# Reshaping a minibinder against an actinomycete oxidoreductase

Our target was a putative oxidoreductase from Actinomycetes, possibly a single domain of it: MMTVYDSALTMEETTLRDAMSRFATGVSVVTVGGEHTHGMTANAFTCVSLDPPLVLCCVARKATMHAAIEGARRFAVSVMGGDQERTARYFADKRRPRGRAQFDVVDWQPGPHTGAPLLSGALAWLECEVAQWHEGGDHTIFLGRVLGCRRGPDSPALLFYGSDFHQIR

Our starting point was a 73-residue minibinder: DEFKRLMRKLIDFAKYPFFNSDNDDEDEEVKSLIKKLKKYGKENGLSSPSSPLAKQLFAVIKKLKENGYSIEQ

Structure prediction before any mutation:
Amino acid sequence: MMTVYDSALTMEETTLRDAMSRFATGVSVVTVGGEHTHGMTANAFTCVSLDPPLVLCCVARKATMHAAIEGARRFAVSVMGGDQERTARYFADKRRPRGRAQFDVVDWQPGPHTGAPLLSGALAWLECEVAQWHEGGDHTIFLGRVLGCRRGPDSPALLFYGSDFHQIR
Amino acid sequence: DEFKRLMRKLIDFAKYPFFNSDNDDEDEEVKSLIKKLKKYGKENGLSSPSSPLAKQLFAVIKKLKENGYSIEQ
């Protein structure tokens, strides 16, 4: 129900989700290999430092991926190309198979540093070991030290903006 | 008005799925909102597929499924 405070605003406040929908991001799939094998689409990913080489990924504390990263202490990131929207949607779908079976429907290779699945056709791959992690409310910020990274084929990027997927042509 | 308020909450889930979560708690909240909206629609004669509010609800449900929420039919 509207409160007196809410009715005083001339420009209506919005939610964090709505505000963040206005911030365009790339799209990635974070993967873990071994006994904790799992993949999950993520866009809360960014470069933190070049020296030492650090990135971060924010993962919900209740997510399967959280337990997977915590157990393996290593993860990989496949940066999605514009022609990989279906793959990005698949690894965001909570009804997808569990464990190694998740990867039966995609082409992938194990990363040389981590063993984690690297998704074929990605624009780039990064392999990381967890350097630190920090509480971020209902998420954990996993700070990853980059063990290696490679450039994939030149393709349009996959973007998330306006609550939907787009590609740069 | 209760329908609009609940509808805004449901739409908000579709705005930014936050992709980095396999959190079933969000799915249960979404399912609960959908159930409440469908019940309200039936009780107020808004369940016709051609009604603008019914069309809006179905569009949001479709969007949520596309964003990975596990939603019953």
């Amino acid at each position: 129900m509207m409160t007196v405070y809410d009715s005083a605003l001339t420009m209506e406040e919005t939610t964090l989700r709505d505000a963040m929908s206005r911030f365009a991001t790339g799209v990635s799939v974070v993967t873990v290999g071994g006994e904790h094998t799992h993949g999950m689409t993520a866009n809360a990913f960014t470069c933190v430092s070049l020296d030492p080489p650090l990135v971060l990924c924010c993962v919900a504390r209740k997510a399967t991926m959280h337990a997977a990263i915590e157990g393996a202490r290593r993860f990989a990131v496949s940066v999605m190309g514009g022609d990989q929207e279906r793959t990005a949607r698949y690894f965001a779908d909570k009804r997808r198979p569990r464990g190694r079976a998740q990867f039966d429907v995609v082409d992938w290779q194990p990363g040389p540093h981590t063993g984690a699945p690297l998704l074929s056709g990605a624009l780039a791959w990064l392999e990381c070991e967890v350097a630190q992690w920090h509480e971020g409310g209902d998420h954990t910020i996993f700070l990853g030290r980059v063990l290696g990274c490679r450039r994939g084929p030149d393709s349009p990027a996959l973007l998330f903006y306006g609550s939907d997927f787009h590609q740069i042509r | 008005d209760e329908f609009k308020r609940l509808m805004r909450k449901l739409i908000d889930f579709a705005k930014y799925p936050f992709f980095n979560s396999d959190n079933d708690d969000e799915d249960e909240e979404v399912k609960s909102l959908i159930k409440k909206l469908k019940k309200y629609g039936k009780e107020n004669g808004l369940s016709s597929p051609s009604s603008p509010l019914a069309k809006q609800l179905f569009a949001v449900i479709k969007k949520l499924k596309e964003n990975g929420y596990s939603i019953e039919q």

Let's look at the site. The binder laid the loop after its first helix across target T41, A92, H139, F160 and F165. Around that patch, target R17, K62, K94 and R96 offered positive charges, and D18 and D164 negative ones.

Every verdict on binding here, like every structure, came from prediction rather than measurement. Each step applied several binder changes together to the best design so far, which I'll call the baseline.

## Step 1: D12I, F18P, N23G

Together, D12I, F18P and N23G reduced predicted binding. Binder D12 had hydrogen-bonded to target T15, while F18 and N23 had rested against target H139 and K62. Isoleucine cannot make that bond, and proline and glycine alter loop flexibility. Either might have mattered, but the variant could not be placed reliably on the target.

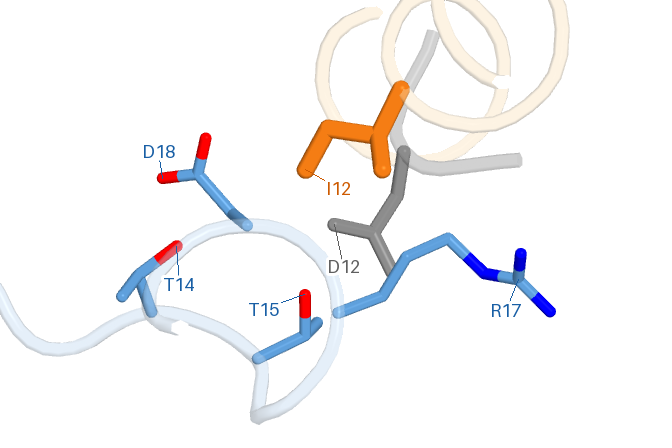
D12I, with the old side chain gray, the new one orange, and target T15, R17 and D18 blue. Dashes in these pictures mark polar contacts in a single prediction; the text goes by what most predictions agree on, which may be fewer bonds.

## Step 2: D22F, D27Q, E66H

Predicted binding was also reduced with D22F, D27Q and E66H. Binder D22 and D27 had formed salt bridges with target R96 and K94. No dependable complex emerged, so I can only infer a cost from removing those charges or crowding the space around position 22.

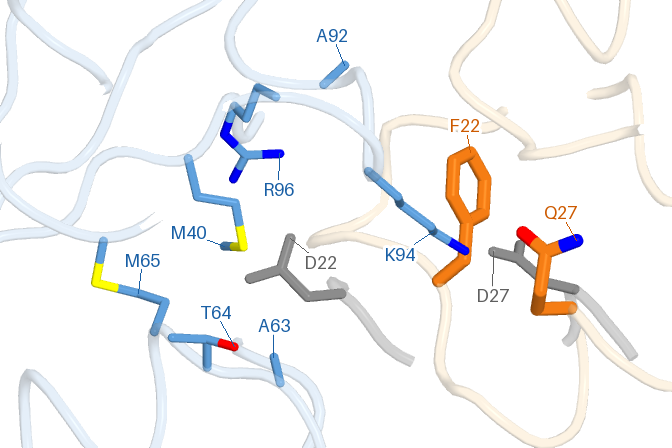
D22F and D27Q, overlaid on the baseline pose, with target T64, K94 and R96.

## Step 3: D12E, E26W, K65L

The combination D12E, E26W and K65L reduced predicted binding. Binder D12 had leaned on target R17, and E26 had paired with that arginine's charge, which tryptophan cannot do. Binder K65 had hardly reached the target. The new contacts remained uncertain.

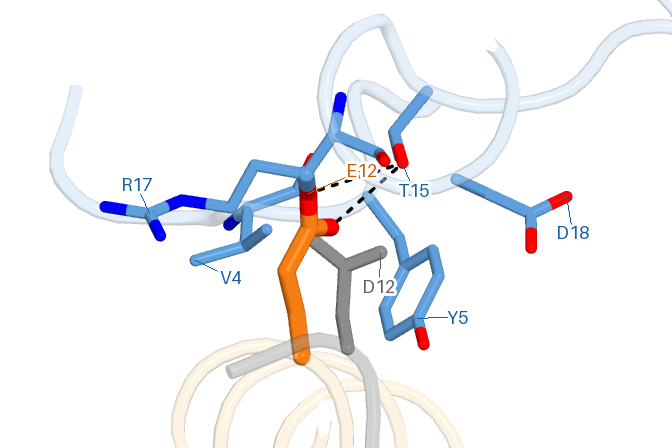
D12E with target T15, R17 and D18.

## Step 4: R5K, Y16I, K63R

With R5K, Y16I and K63R, predicted binding was reduced. Both lysine–arginine swaps preserved charge, but isoleucine lacked the hydroxyl with which binder Y16 had bonded to target N43. That loss was a plausible cause, though there was no trustworthy structure to check it against.

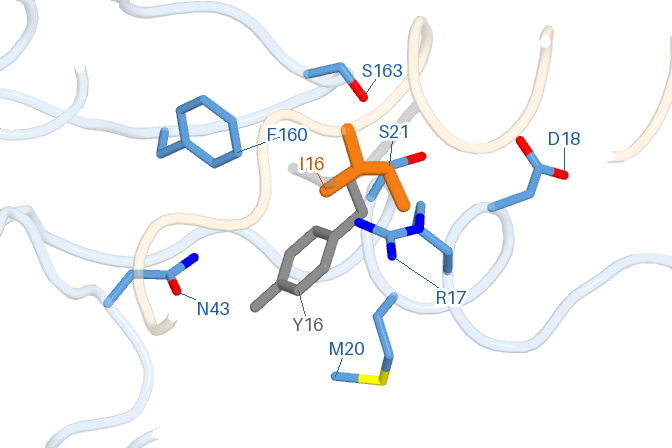
Y16I with target R17, M20 and N43.

## Step 5: K15H, F19D, D22V

Next came K15H, F19D and D22V, which reduced predicted binding. Binder F19 had nestled against target F160 and F165, probably poor company for an aspartate. The other changes removed the salt-bridge partners of target D18 and R96. Where the new side chains settled was unclear.

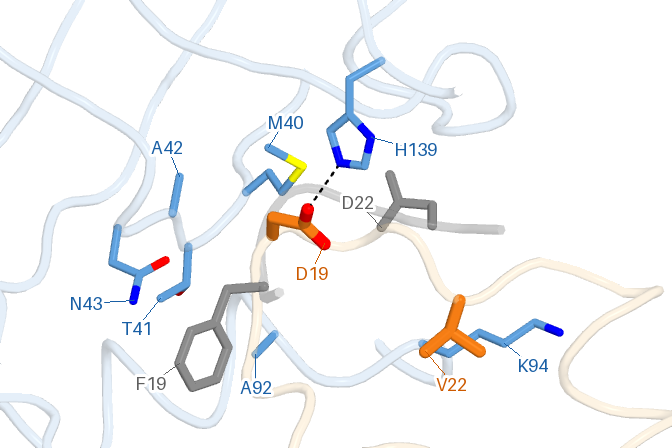
F19D and D22V with target M40, T41 and A92.

## Step 6: K15Y, P17F, D22E

Predicted binding came out reduced for K15Y, P17F and D22E. Tyrosine gave up the charge that had paired binder K15 with target D18. Glutamate kept D22's charge but may have been too long for its hydrogen bonds to target H38 and T64. The model was too uncertain to tell.

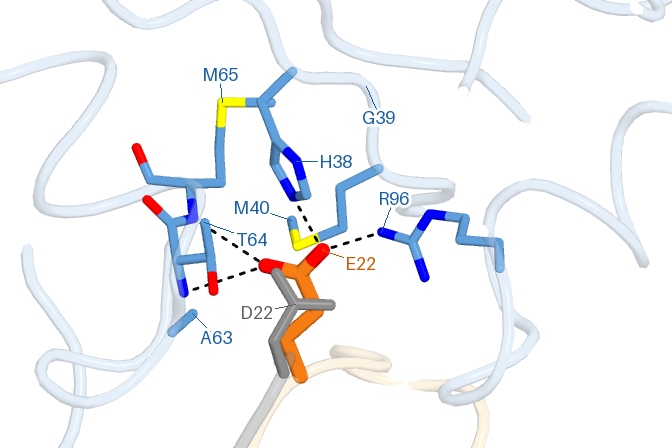
D22E with target H38, T64 and R96.

## Step 7: N20Y, E26W, G68Q

N20Y, E26W and G68Q greatly reduced predicted binding, leaving no convincing arrangement. Binder N20 had hydrogen-bonded to target C58, A60 and H139, E26 had paired with target R17, and G68 had met target K94 backbone to backbone. Enlarging all three may have disturbed several anchors at once.

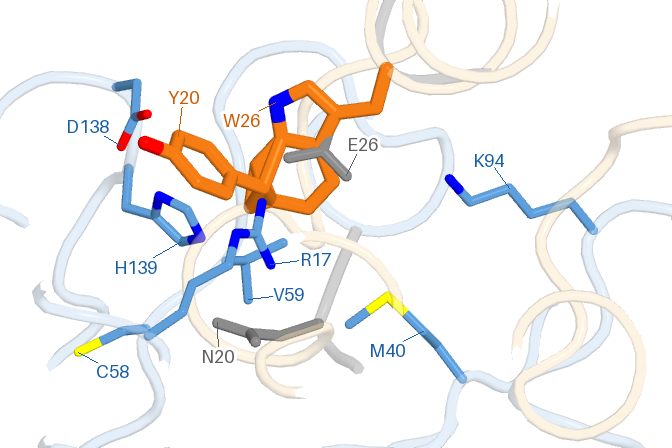
N20Y and E26W, overlaid on the baseline pose, with target R17, C58 and H139.

## Step 8: D24E, D27S, S70A

D24E, D27S and S70A improved predicted binding, and all were carried forward. In the binder's second helix, D24 had lacked a steady partner, whereas E24 formed a salt bridge with target R98. That may have offset the bridge to target K94 lost through D27S. Binder A70 lay against target R95 as serine had, and binder N20 lost its bond to the target's C58 backbone.

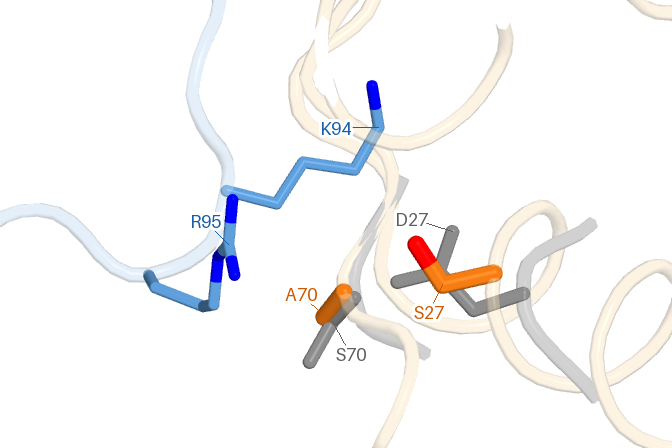
S70A and D27S with target K94 and R95.

## Step 9: A14S, N20F, N67H

Against this new baseline, A14S, N20F and N67H reduced predicted binding. Binder F20 reached target F160 and F165, H67 bonded to target S163, and position 14 stayed marginal. But binder N20's hydrogen bonds to the target backbone at N43, A44 and A60 were gone, and perhaps the added packing could not repay them.

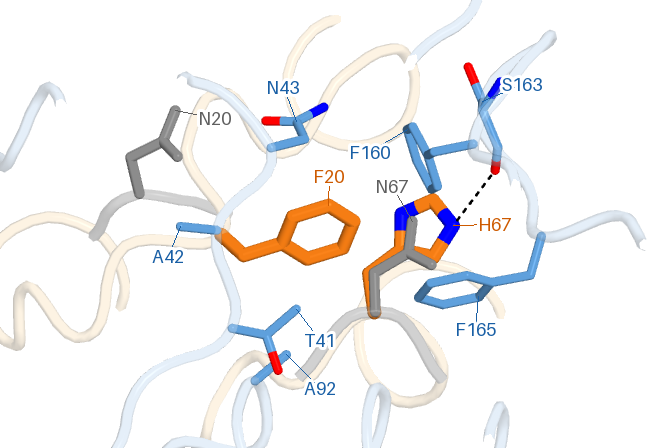
N20F and N67H with target N43, F160, S163 and F165.

## Step 10: F18Y, F19N, E66K

Predicted binding was reduced by F18Y, F19N and E66K. Binder position 18 stayed loosely engaged, N19 gave up phenylalanine's packing against target F160 and F165, and K66 put a positive charge beside target R89. Binder K63 also lost its bridge to target D164. Poorer packing and charge matching probably both contributed.

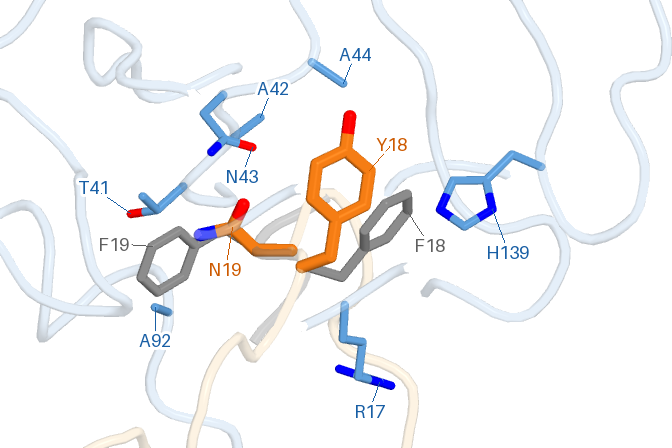
F19N and F18Y with target T41, N43 and H139.

## Step 11: F18L, N23V, K65R

With F18L, N23V and K65R, predicted binding improved, giving us a new baseline. Binder F18 had only grazed target R17, but L18 tucked against target V27, T41, N43, F160 and F165. The loop rearranged, with binder F19 now against target A44 and H139. Binder V23 made little contact, and R65 made a backbone hydrogen bond to target R95 despite their like charges. Leucine's fit is an appealing explanation, but it was never tested alone.

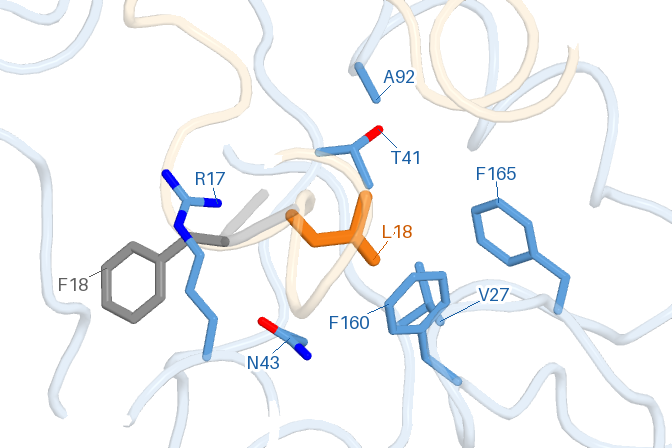
F18L with target V27, T41, F160 and F165.

## Step 12: K15L, P17F, F19Q

A large reduction in predicted binding followed K15L, P17F and F19Q. Binder P17 had touched target F160, while K15 had bridged to target D18 and F19 had covered target A44 and H139. Losing that charge and that ring could explain the drop, although the variant's placement was unresolved.

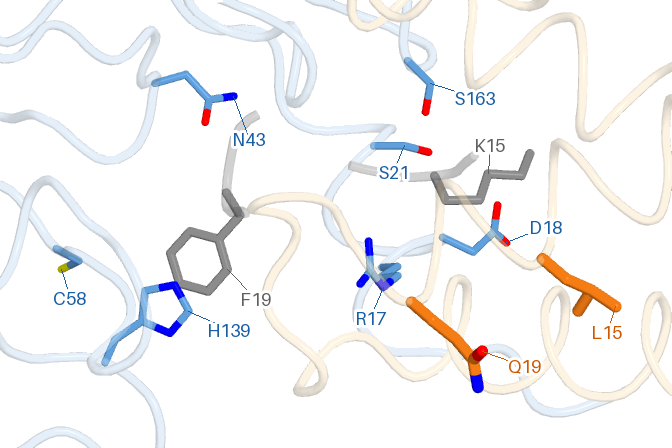
F19Q and K15L, overlaid on the baseline pose, with target R17, D18 and H139.

## Step 13: E24Q, E26R, E66I

E24Q, E26R and E66I sharply reduced predicted binding. Binder E24 and E26 had paired with target R98 and R17, and E66's backbone had bonded to target R89. The new geometry was unreliable, but removing acids and adding an arginine likely suited these basic neighbors badly.

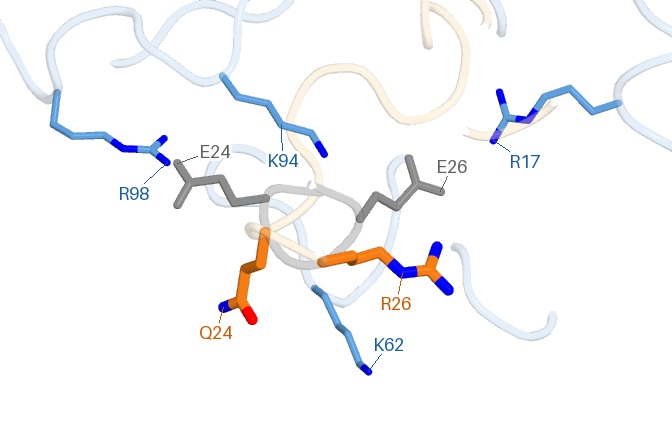
E24Q and E26R with target R17 and R98.

## Step 14: F13N, A14S, D22S

Predicted binding was greatly reduced with F13N, A14S and D22S, and no clear binding mode appeared. Binder F13 had been peripheral, and A14 had bonded to target S163 through its backbone. My suspicion falls on binder D22, which had engaged target H38, M65 and R96 with a reach and charge that serine lacks.

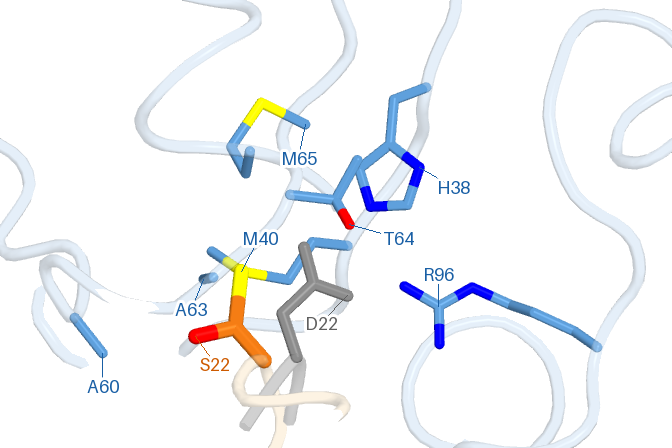
D22S with target H38, M65 and R96.

## Step 15: D22K, S27T, A70Y

D22K, S27T and A70Y likewise reduced predicted binding by a wide margin. Lysine reversed the charge facing target R96, and tyrosine added bulk beside target R95, while binder S27 had made little contact. Without a credible complex, repulsion and crowding remained guesses.

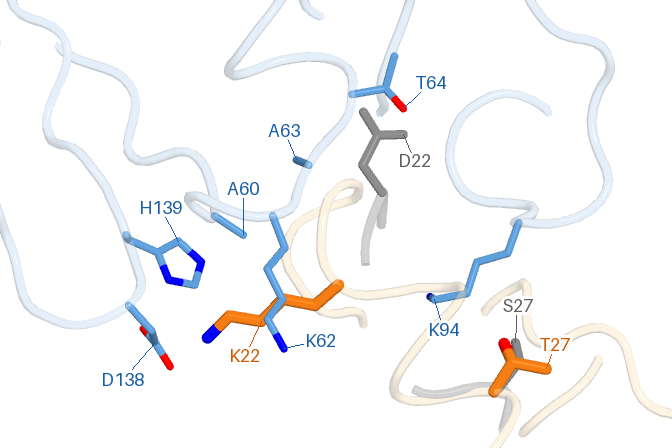
D22K and S27T, overlaid on the baseline pose, with target A63, T64 and K94.

## Step 16: S21L, D22I, K63L

For S21L, D22I and K63L, predicted binding was strongly reduced. Binder S21 had bonded to the target's T41 backbone, and D22 and K63 had bridged to target R96 and D164. Hydrocarbon side chains can do none of this, which may be why no stable placement was predicted.

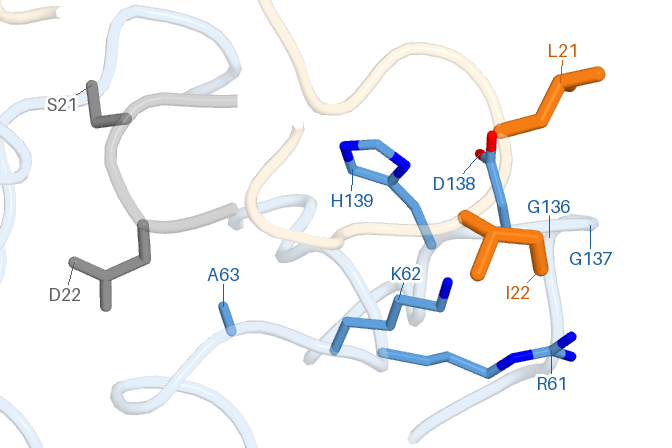
D22I and S21L, overlaid on the baseline pose, with target K62, A63 and H139.

## Step 17: P17F, N20Y, E24D

P17F, N20Y and E24D improved predicted binding and entered the baseline. Binder F17 extended proline's contact with target F160 to F165. Binder Y20 traded a hydrogen bond to target H139 for one to D138, and lay against both of them and target R17. Binder D24 kept the bridge to target R98, so glutamate's length was unnecessary here. Remember that P17F and N20Y had appeared in losing combinations: their value apparently depended on the surrounding sequence, or had been masked by accompanying changes.

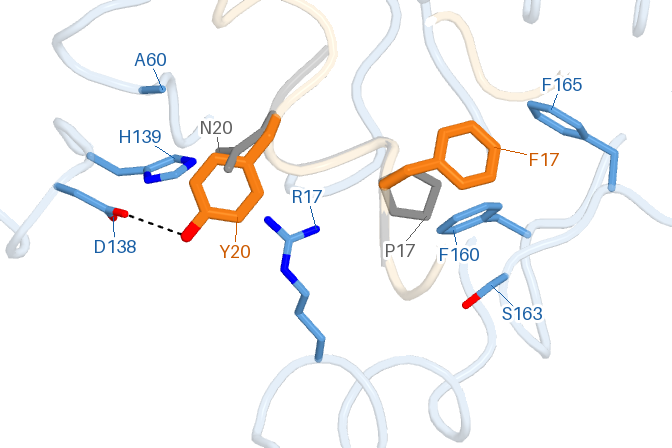
N20Y and P17F with target D138, H139, F160 and F165.

## Step 18: A14S, K15L, F19Q

Predicted binding was greatly reduced by A14S, K15L and F19Q. Binder S14 had no steady partner, and L15 lost the bridge to target D18. Binder Q19 kept its neighbors and even added a hydrogen bond to target H139. Yet binder Y16 slipped off target R17 and M20, and binder F17 off target F160. These losses seemingly outweighed the gains, including a bridge from binder D12 to target R17.

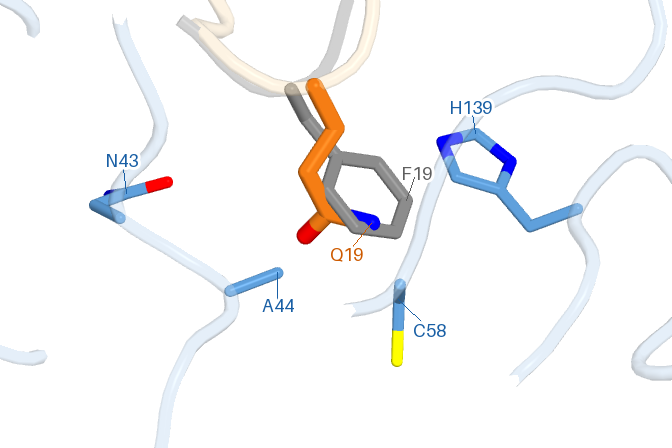
F19Q with target A44 and H139.

## The resulting design

The best design came from step 17, with predicted binding greatly improved over the start: DEFKRLMRKLIDFAKYFLFYSDVDDESEEVKSLIKKLKKYGKENGLSSPSSPLAKQLFAVIKKLRENGYAIEQ

It carried P17F, F18L, N20Y, N23V, D27S, K65R and S70A, with position 24 back to aspartate, and its interface was predicted with confidence.

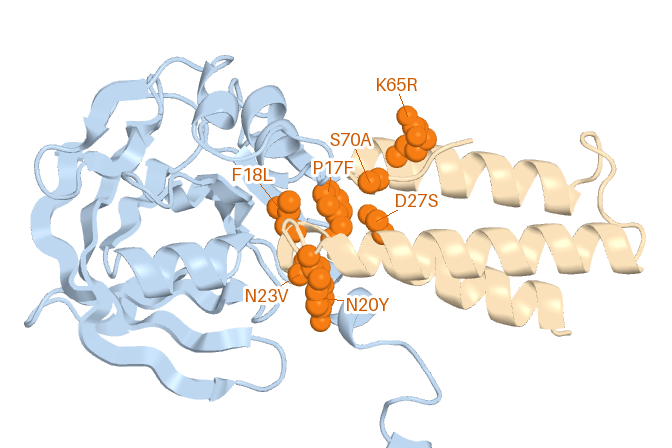
The whole complex, with the target pale blue, the binder pale orange and side chains differing from the start as orange spheres.

So what did this target want? Because changes came in groups, each position's preference is an inference. The predictions favored a hydrophobic, largely aromatic binder loop: Y16, F17 and L18 around target F160, then F19 and Y20 around target H139. Beside these, they favored small polar anchors, with binder S21 bonding to target T41 and binder D22 to target H38, T64, M65 and R96.

Around the edge, they favored complementary charges: binder acids at 24, 25 and 26 for target R98, K62 and R17, and binder lysines at 15 and 63 for target D18 and D164.

The things to avoid were stripping those charges, making binder position 19 polar, and replacing binder D22. Every combination that removed this aspartate, even for glutamate, reduced predicted binding.